Tuning a minibinder against a staphylococcal glycerophosphotransferase

The target is a Staphylococcus protein of the CDP-glycerol glycerophosphotransferase family, possibly just one domain of it: MIEKSKVKEILKFASKPVKENLLNSKIRRNAYYLDCIRLHKVKGKEVLLESYHGVNFTGNAYALFRKLIESYPEYKCHIAIKDINDPMIKLLKEEYKRKNFSVVEYESKKYLKLLATCKYLLNDTSFMPYFIKREEQVYLNTWHGMALH

The starting design is a 64-residue minibinder: MEDFRVRIFKKDDYYYLRATQGDKSAVYRFSKKTISYKEIKLIASFLYEALKNGIDVSGIEIIV

Predicted complex (target, then binder):
């Protein structure tokens, strides 16, 4: 007969590979991103937009997207978001159904490639610490600061 | 009516963007070697939209 305390110990022991896999996943993510930087050129007509680490797509990132999609059709916009089914995404797809833009899952392989290859990086917070701005890239950060003075 | 303005200047080997917001201003410098005039107009549009949304001009970072 197995005691409850032994079952808990077995379950604790089984969780070790999950922690190690998560660490290895972060290492592989960073390595993949660095490979994207080394292997791919910056694409001069592509824009990556991100708001609040992909939690939502609102505020200044949203406003910049609208300006781009309406006035600069030669630029390809990529919206980074954690939930690709976010209601804002559904609304934008409906409003701009005839326009060319993409939605990418935050920190996916596609996101990491776009982070390495889009010439314009538009954000209202910061990118994660693994981010490296390439010389050809333009990084615009609007933050959420109040008017000074 | 004009609470904010974005203008482009040329001097030597540089483009300058000057953003004004009331009595505040910010200036951003870009090398002509890395940024074309067409690209500067795009960046100026980004600045204008940020100011239109009420973002403090002194808090906007542009890193080239």
């Amino acid at each position: 007969m197995i005691e409850k305390s032994k079952v808990k110990e077995i379950l604790k022991f089984a969780s070790k590979p999950v922690k190690e896999n998560l660490l290895n996943s972060k290492i592989r993510r960073n390595a993949y991103y660095l490979d994207c930087i080394r292997l791919h050129k910056v694409k001069g007509k592509e824009v990556l937009l991100e708001s609040y680490h992909g939690v939502n797509f609102t505020g200044n990132a949203y406003a910049l997207f609208r300006k781009l999609i309406e006035s600069y059709p030669e630029y390809k916009c990529h919206i980074a978001i954690k939930d690709i089914n976010d209601p804002m995404i559904k609304l934008l797809k409906e409003e701009y159904k005839r326009k060319n833009f993409s939605v990418v899952e935050y920190e996916s392989k596609k996101y990491l490639k776009l982070l390495a290859t889009c010439k314009y990086l538009l954000n209202d917070t910061s990118f994660m610490p693994y981010f490296i701005k390439r010389e050809e890239q333009v990084y615009l950060n609007t933050w959420h600061g109040m008017a000074l003075h | 009516m004009e609470d904010f303005r974005v203008r482009i200047f040329k001097k030597d080997d540089y483009y300058y963007l000057r953003a004004t917001q009331g009595d505040k201003s910010a200036v951003y410098r870009f090398s002509k070697k890395t940024i074309s005039y067409k690209e500067i107009k795009l960046i100026a549009s980004f600045l204008y939209e940020a100011l239109k949304n009420g973002i403090d001009v002194s808090g906007i970072e542009i890193i080239v």

The site has two parts. The binder's helix lies against a largely hydrophobic patch formed by target L64, L68, Y72, Y75, Y120 and L122. The binder's last strand pairs with the target backbone at Y139 and N141, just before a target loop running through T142, W143 and G145. All structures and binding effects here come from computation, not measurement.

Each variant is built on the best design so far, called the reference, and compared with it. Substitutions always name binder residues.

We begin with E39F+L42I. Binder E39 forms a salt bridge with target K119 and a hydrogen bond with Y120, while L42 nestles among target Y72, Y75 and Y120. The variant is predicted to perform worse than the reference. No reliable bound arrangement emerges. Losing the charge or branching the side chain differently could each be responsible.

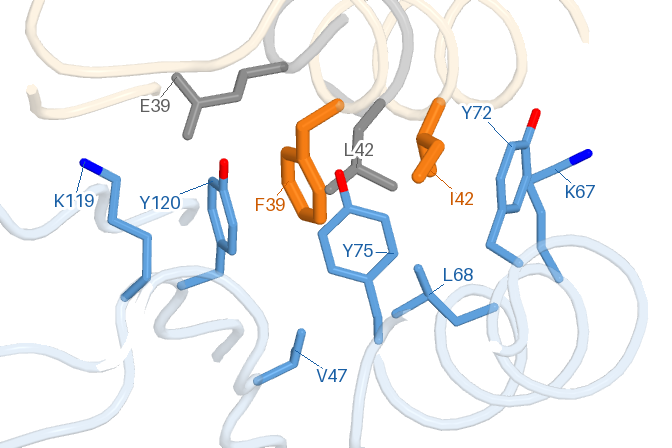
E39F+L42I near target Y72, Y75, K119 and Y120, with old side chains gray, new ones orange and target residues blue. These views use one predicted model apiece and draw its polar contacts as dashes; a bond that most other predictions lack is treated as absent in the text.

D23E+E39Q changes the same glutamate, along with a loop residue that has no lasting contact. It likely leaves complex formation unaffected. Q39 rests against target Y120 without the salt bridge, suggesting that this charge pair is dispensable.

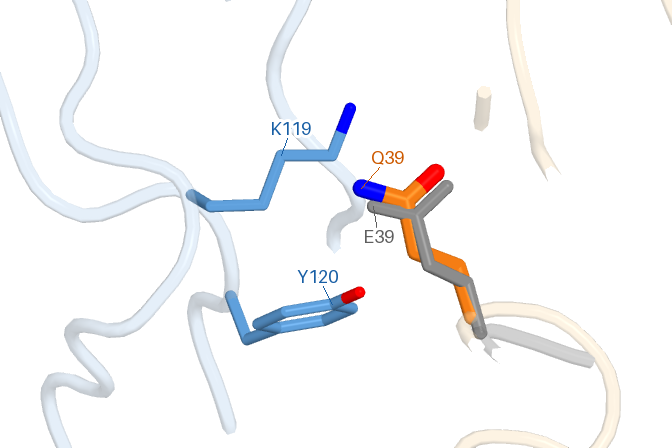
E39Q beside target K119 and Y120.

In K24N+D56S, binder K24 has no steady partner, while D56 makes a backbone hydrogen bond with target G145 and touches L148. The predicted outcome for target engagement is essentially no change. Neither new residue holds a contact, so those of D56 seem to contribute little.

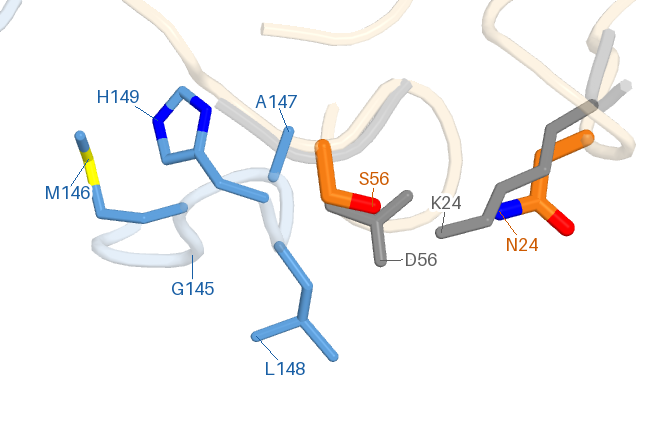
K24N+D56S with target residues G145 through H149.

A50G+E61R replaces a helix alanine that grazes target N60 and T142, and a strand glutamate that hydrogen-bonds to target W143 and the N141 backbone. Modelled binding appears unaffected. G50 makes no steady contact, R61 keeps only the backbone bond, and binder E49 now meets target L64. Strand pairing uses main-chain atoms, which may explain why the charge reversal is tolerated.

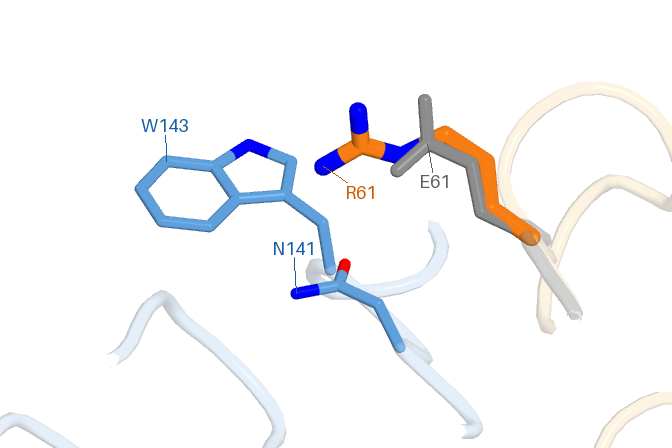
E61R beside target N141 and W143.

T34V swaps a hydroxyl for a methyl on a loop residue that only brushes target K119. Its predicted binding is probably indistinguishable from the reference. V34 finds no steady partner, consistent with a peripheral side chain.

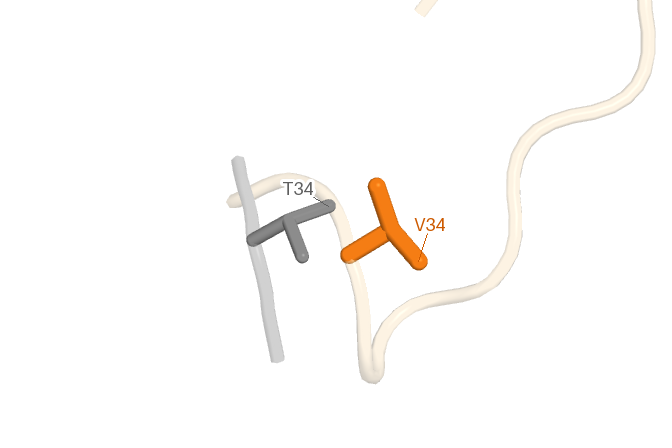
T34V, with no target residue close enough to draw.

D56F puts an aromatic ring at the loop position that meets target G145 and L148. The variant is predicted to perform on par with the reference. F56 leans on target M146 and A147 instead, apparently trading one modest set of contacts for another.

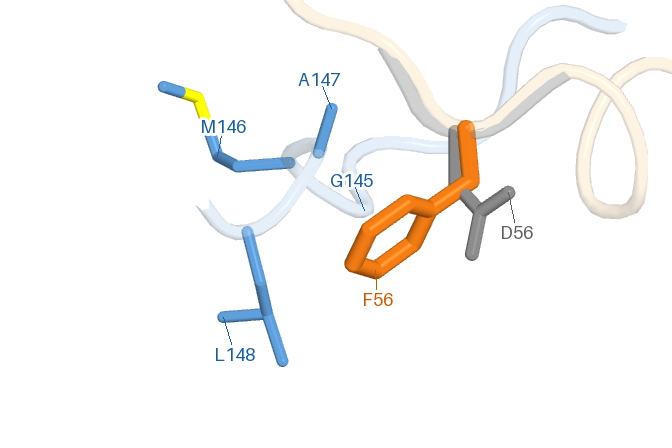
D56F near target G145, M146, A147 and L148.

I43M+N53L alters the helix, where I43 sits against target Y120 and V138 and N53 hydrogen-bonds to target N60. The pair likely disfavors complex formation. The complex cannot be modelled with confidence. Methionine is more flexible than isoleucine and leucine's side chain cannot hydrogen-bond, so either might carry the cost.

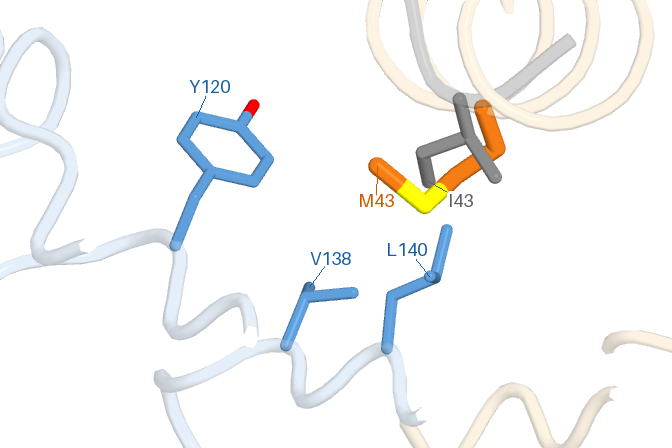
I43M among target Y120, V138 and L140.

I55Q gives an amide to a loop position whose isoleucine rests on target N60. The predicted outcome is a large improvement, and this becomes the reference. Q55 hydrogen-bonds to target N60 and to the backbone of T142 and G145, lying snugly against that loop. Binder N53 also gains contact with target A63, and binder I60 with target T142. The likely reason is that the target loop offers free polar groups, which glutamine can satisfy and isoleucine cannot.

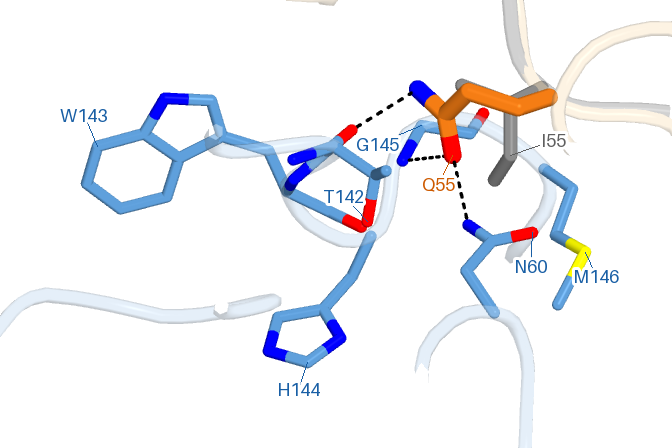
I55Q beside target N60 and the loop from T142 to M146.

L42A shortens the leucine lying among target Y72, Y75 and Y120. Modelled binding appears greatly diminished, and the binder has no dependable placement. A methyl group is probably too small to fill the space between these rings.

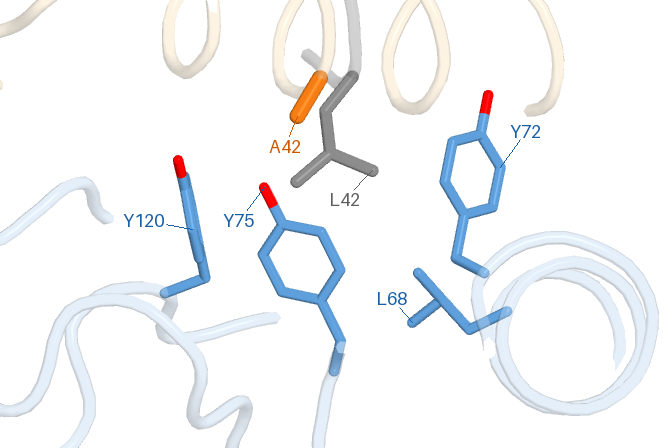
L42A among target L68, Y72, Y75 and Y120.

F46Y+Q55M changes the phenylalanine surrounded by target L64, L68, Y120, L122 and L140, together with the glutamine bonded to the target loop. The variant is predicted to bind far more loosely than the reference. There is no trustworthy complex to inspect. Burying a hydroxyl among leucines and removing the amide's hydrogen bonds are both plausible causes.

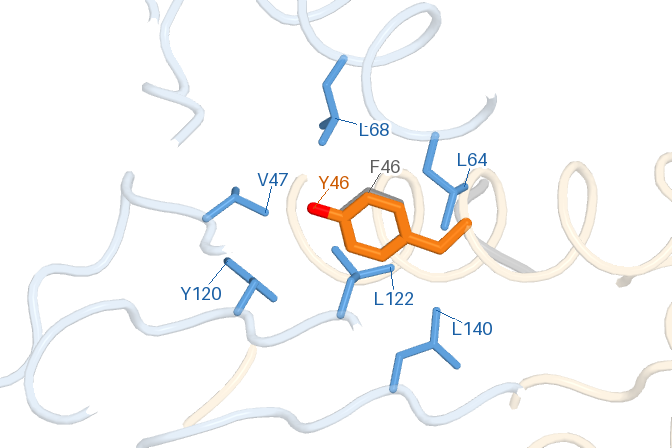
F46Y among target L64, L68, Y120, L122 and L140.

G59M adds a side chain where the binder loop only skims target N141, T142 and W143. The variant is predicted to perform far better and becomes the reference. M59 lies against target W143, while binder Q55 gains a bond to the W143 backbone and gives up the one to target N60. Flexible, nonpolar methionine suits a broad tryptophan ring, and covering it probably drives the gain.

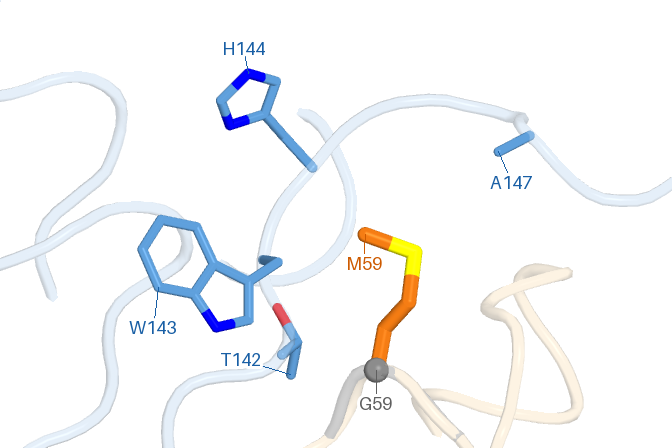
G59M near target T142, W143, H144 and A147.

Next is D56G+E61L. Binder D56 by now has no steady contact, whereas E61 pairs with the target N141 backbone and both touches and hydrogen-bonds to W143. The combination likely disfavors complex formation strongly. L61 keeps only the backbone bond, G56 stays unengaged, and binder I60 loses target T142. The earlier E61R variant shed its W143 bond without evident cost, so either that contact matters more in this reference or glycine loosens the loop.

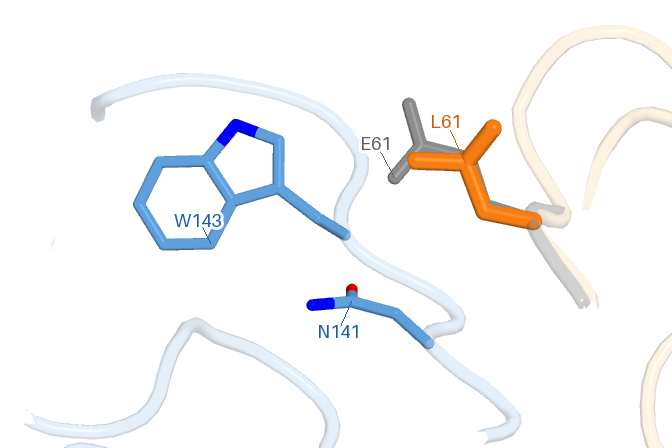
E61L beside target N141 and W143.

K41A+D56I replaces a helix lysine that grazes target Y72, plus the same unengaged aspartate. Modelled binding appears diminished. Neither new residue holds a contact, and binder E39 loses its hydrogen bond to target Y120. That is a weak explanation, since the E39Q variant managed without it.

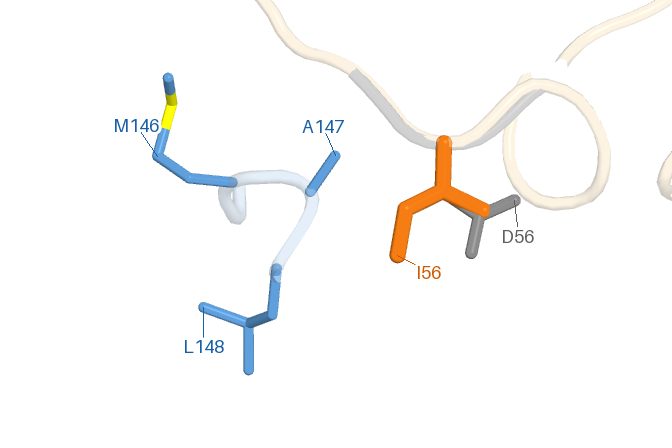
D56I near target M146, A147 and L148.

Q21S+K41R changes that lysine near target Y72 again, with a strand residue that has no steady target partner. Predicted binding is probably looser than the reference. S21 stays unengaged and R41 still only grazes Y72, so the contacts do not explain the result.

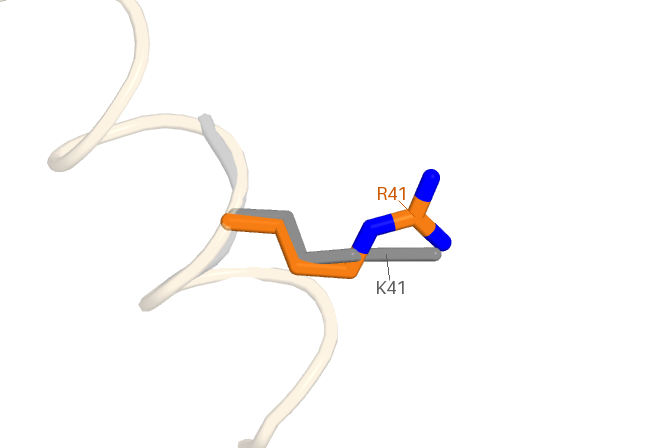
K41R, with no target residue close enough to draw.

L42H puts a polar ring where leucine meets target Y72, Y75 and Y120. The variant is predicted to perform far worse than the reference. H42 touches Y72 and Y75 and even hydrogen-bonds to Y75, but it loses Y120, and binder E39 loses its hydrogen bond there too. A new polar bond apparently cannot replace a good hydrophobic fit.

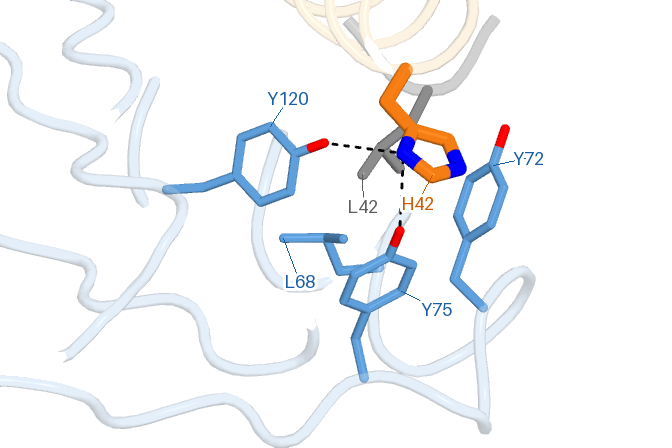
L42H among target L68, Y72, Y75 and Y120.

K24R+F46L changes a strand lysine without steady contacts and the phenylalanine set among target L64, L68, Y120, L122 and L140. The predicted outcome is an improvement, making this the reference. L46 keeps target L64, L68 and L122, while binder E49 trades its salt bridge with target K67 for contact with A63 and L64. A smaller side chain may let the helix settle better, though R24, still unengaged, could contribute indirectly.

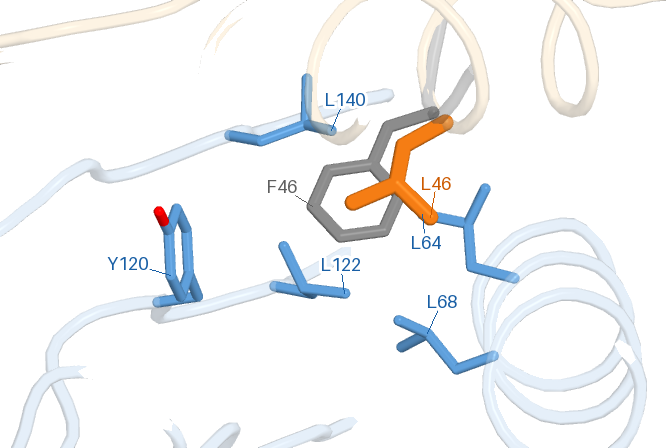
F46L among target L64, L68, Y120, L122 and L140.

The best design carries K24R+F46L+I55Q+G59M, has a confidently modelled interface, and is predicted to bind far better than the start: MEDFRVRIFKKDDYYYLRATQGDRSAVYRFSKKTISYKEIKLIASLLYEALKNGQDVSMIEIIV

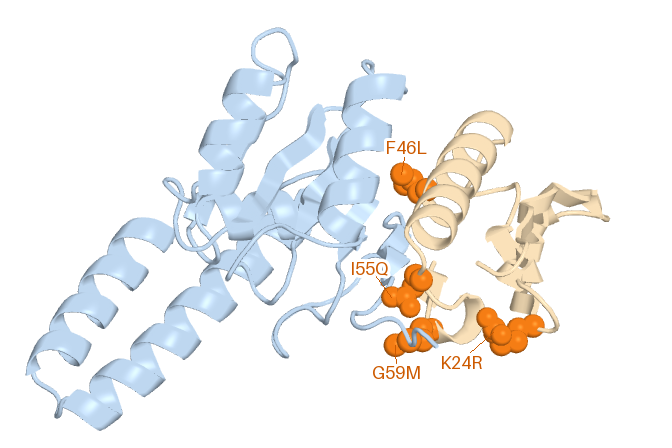
The final complex, with the target pale blue, the binder pale orange and side chains that differ from the start as orange spheres.

The predictions favor a binder that holds both parts of the site. On the helix, they favor leucine at position 42, among the target's tyrosines, where alanine and histidine are each very costly. Position 46 suits a nonpolar side chain, with leucine in the best design. Binder I43 and N53 are worth keeping, although they were only changed together.

At the target loop, the clearest predicted gains come from glutamine at binder position 55, bonding to the target backbone, and methionine at 59, covering target W143. Binder E61 and I63 supply the neighboring strand pairing.

The predictions argue against shrinking position 42 or making it polar, and against the pairs F46Y+Q55M and D56G+E61L. Binder positions 23, 24 and 34 tolerate the substitutions tried, but sparse contact does not guarantee freedom: both variants that replace K41, each alongside another substitution, are predicted to bind less well.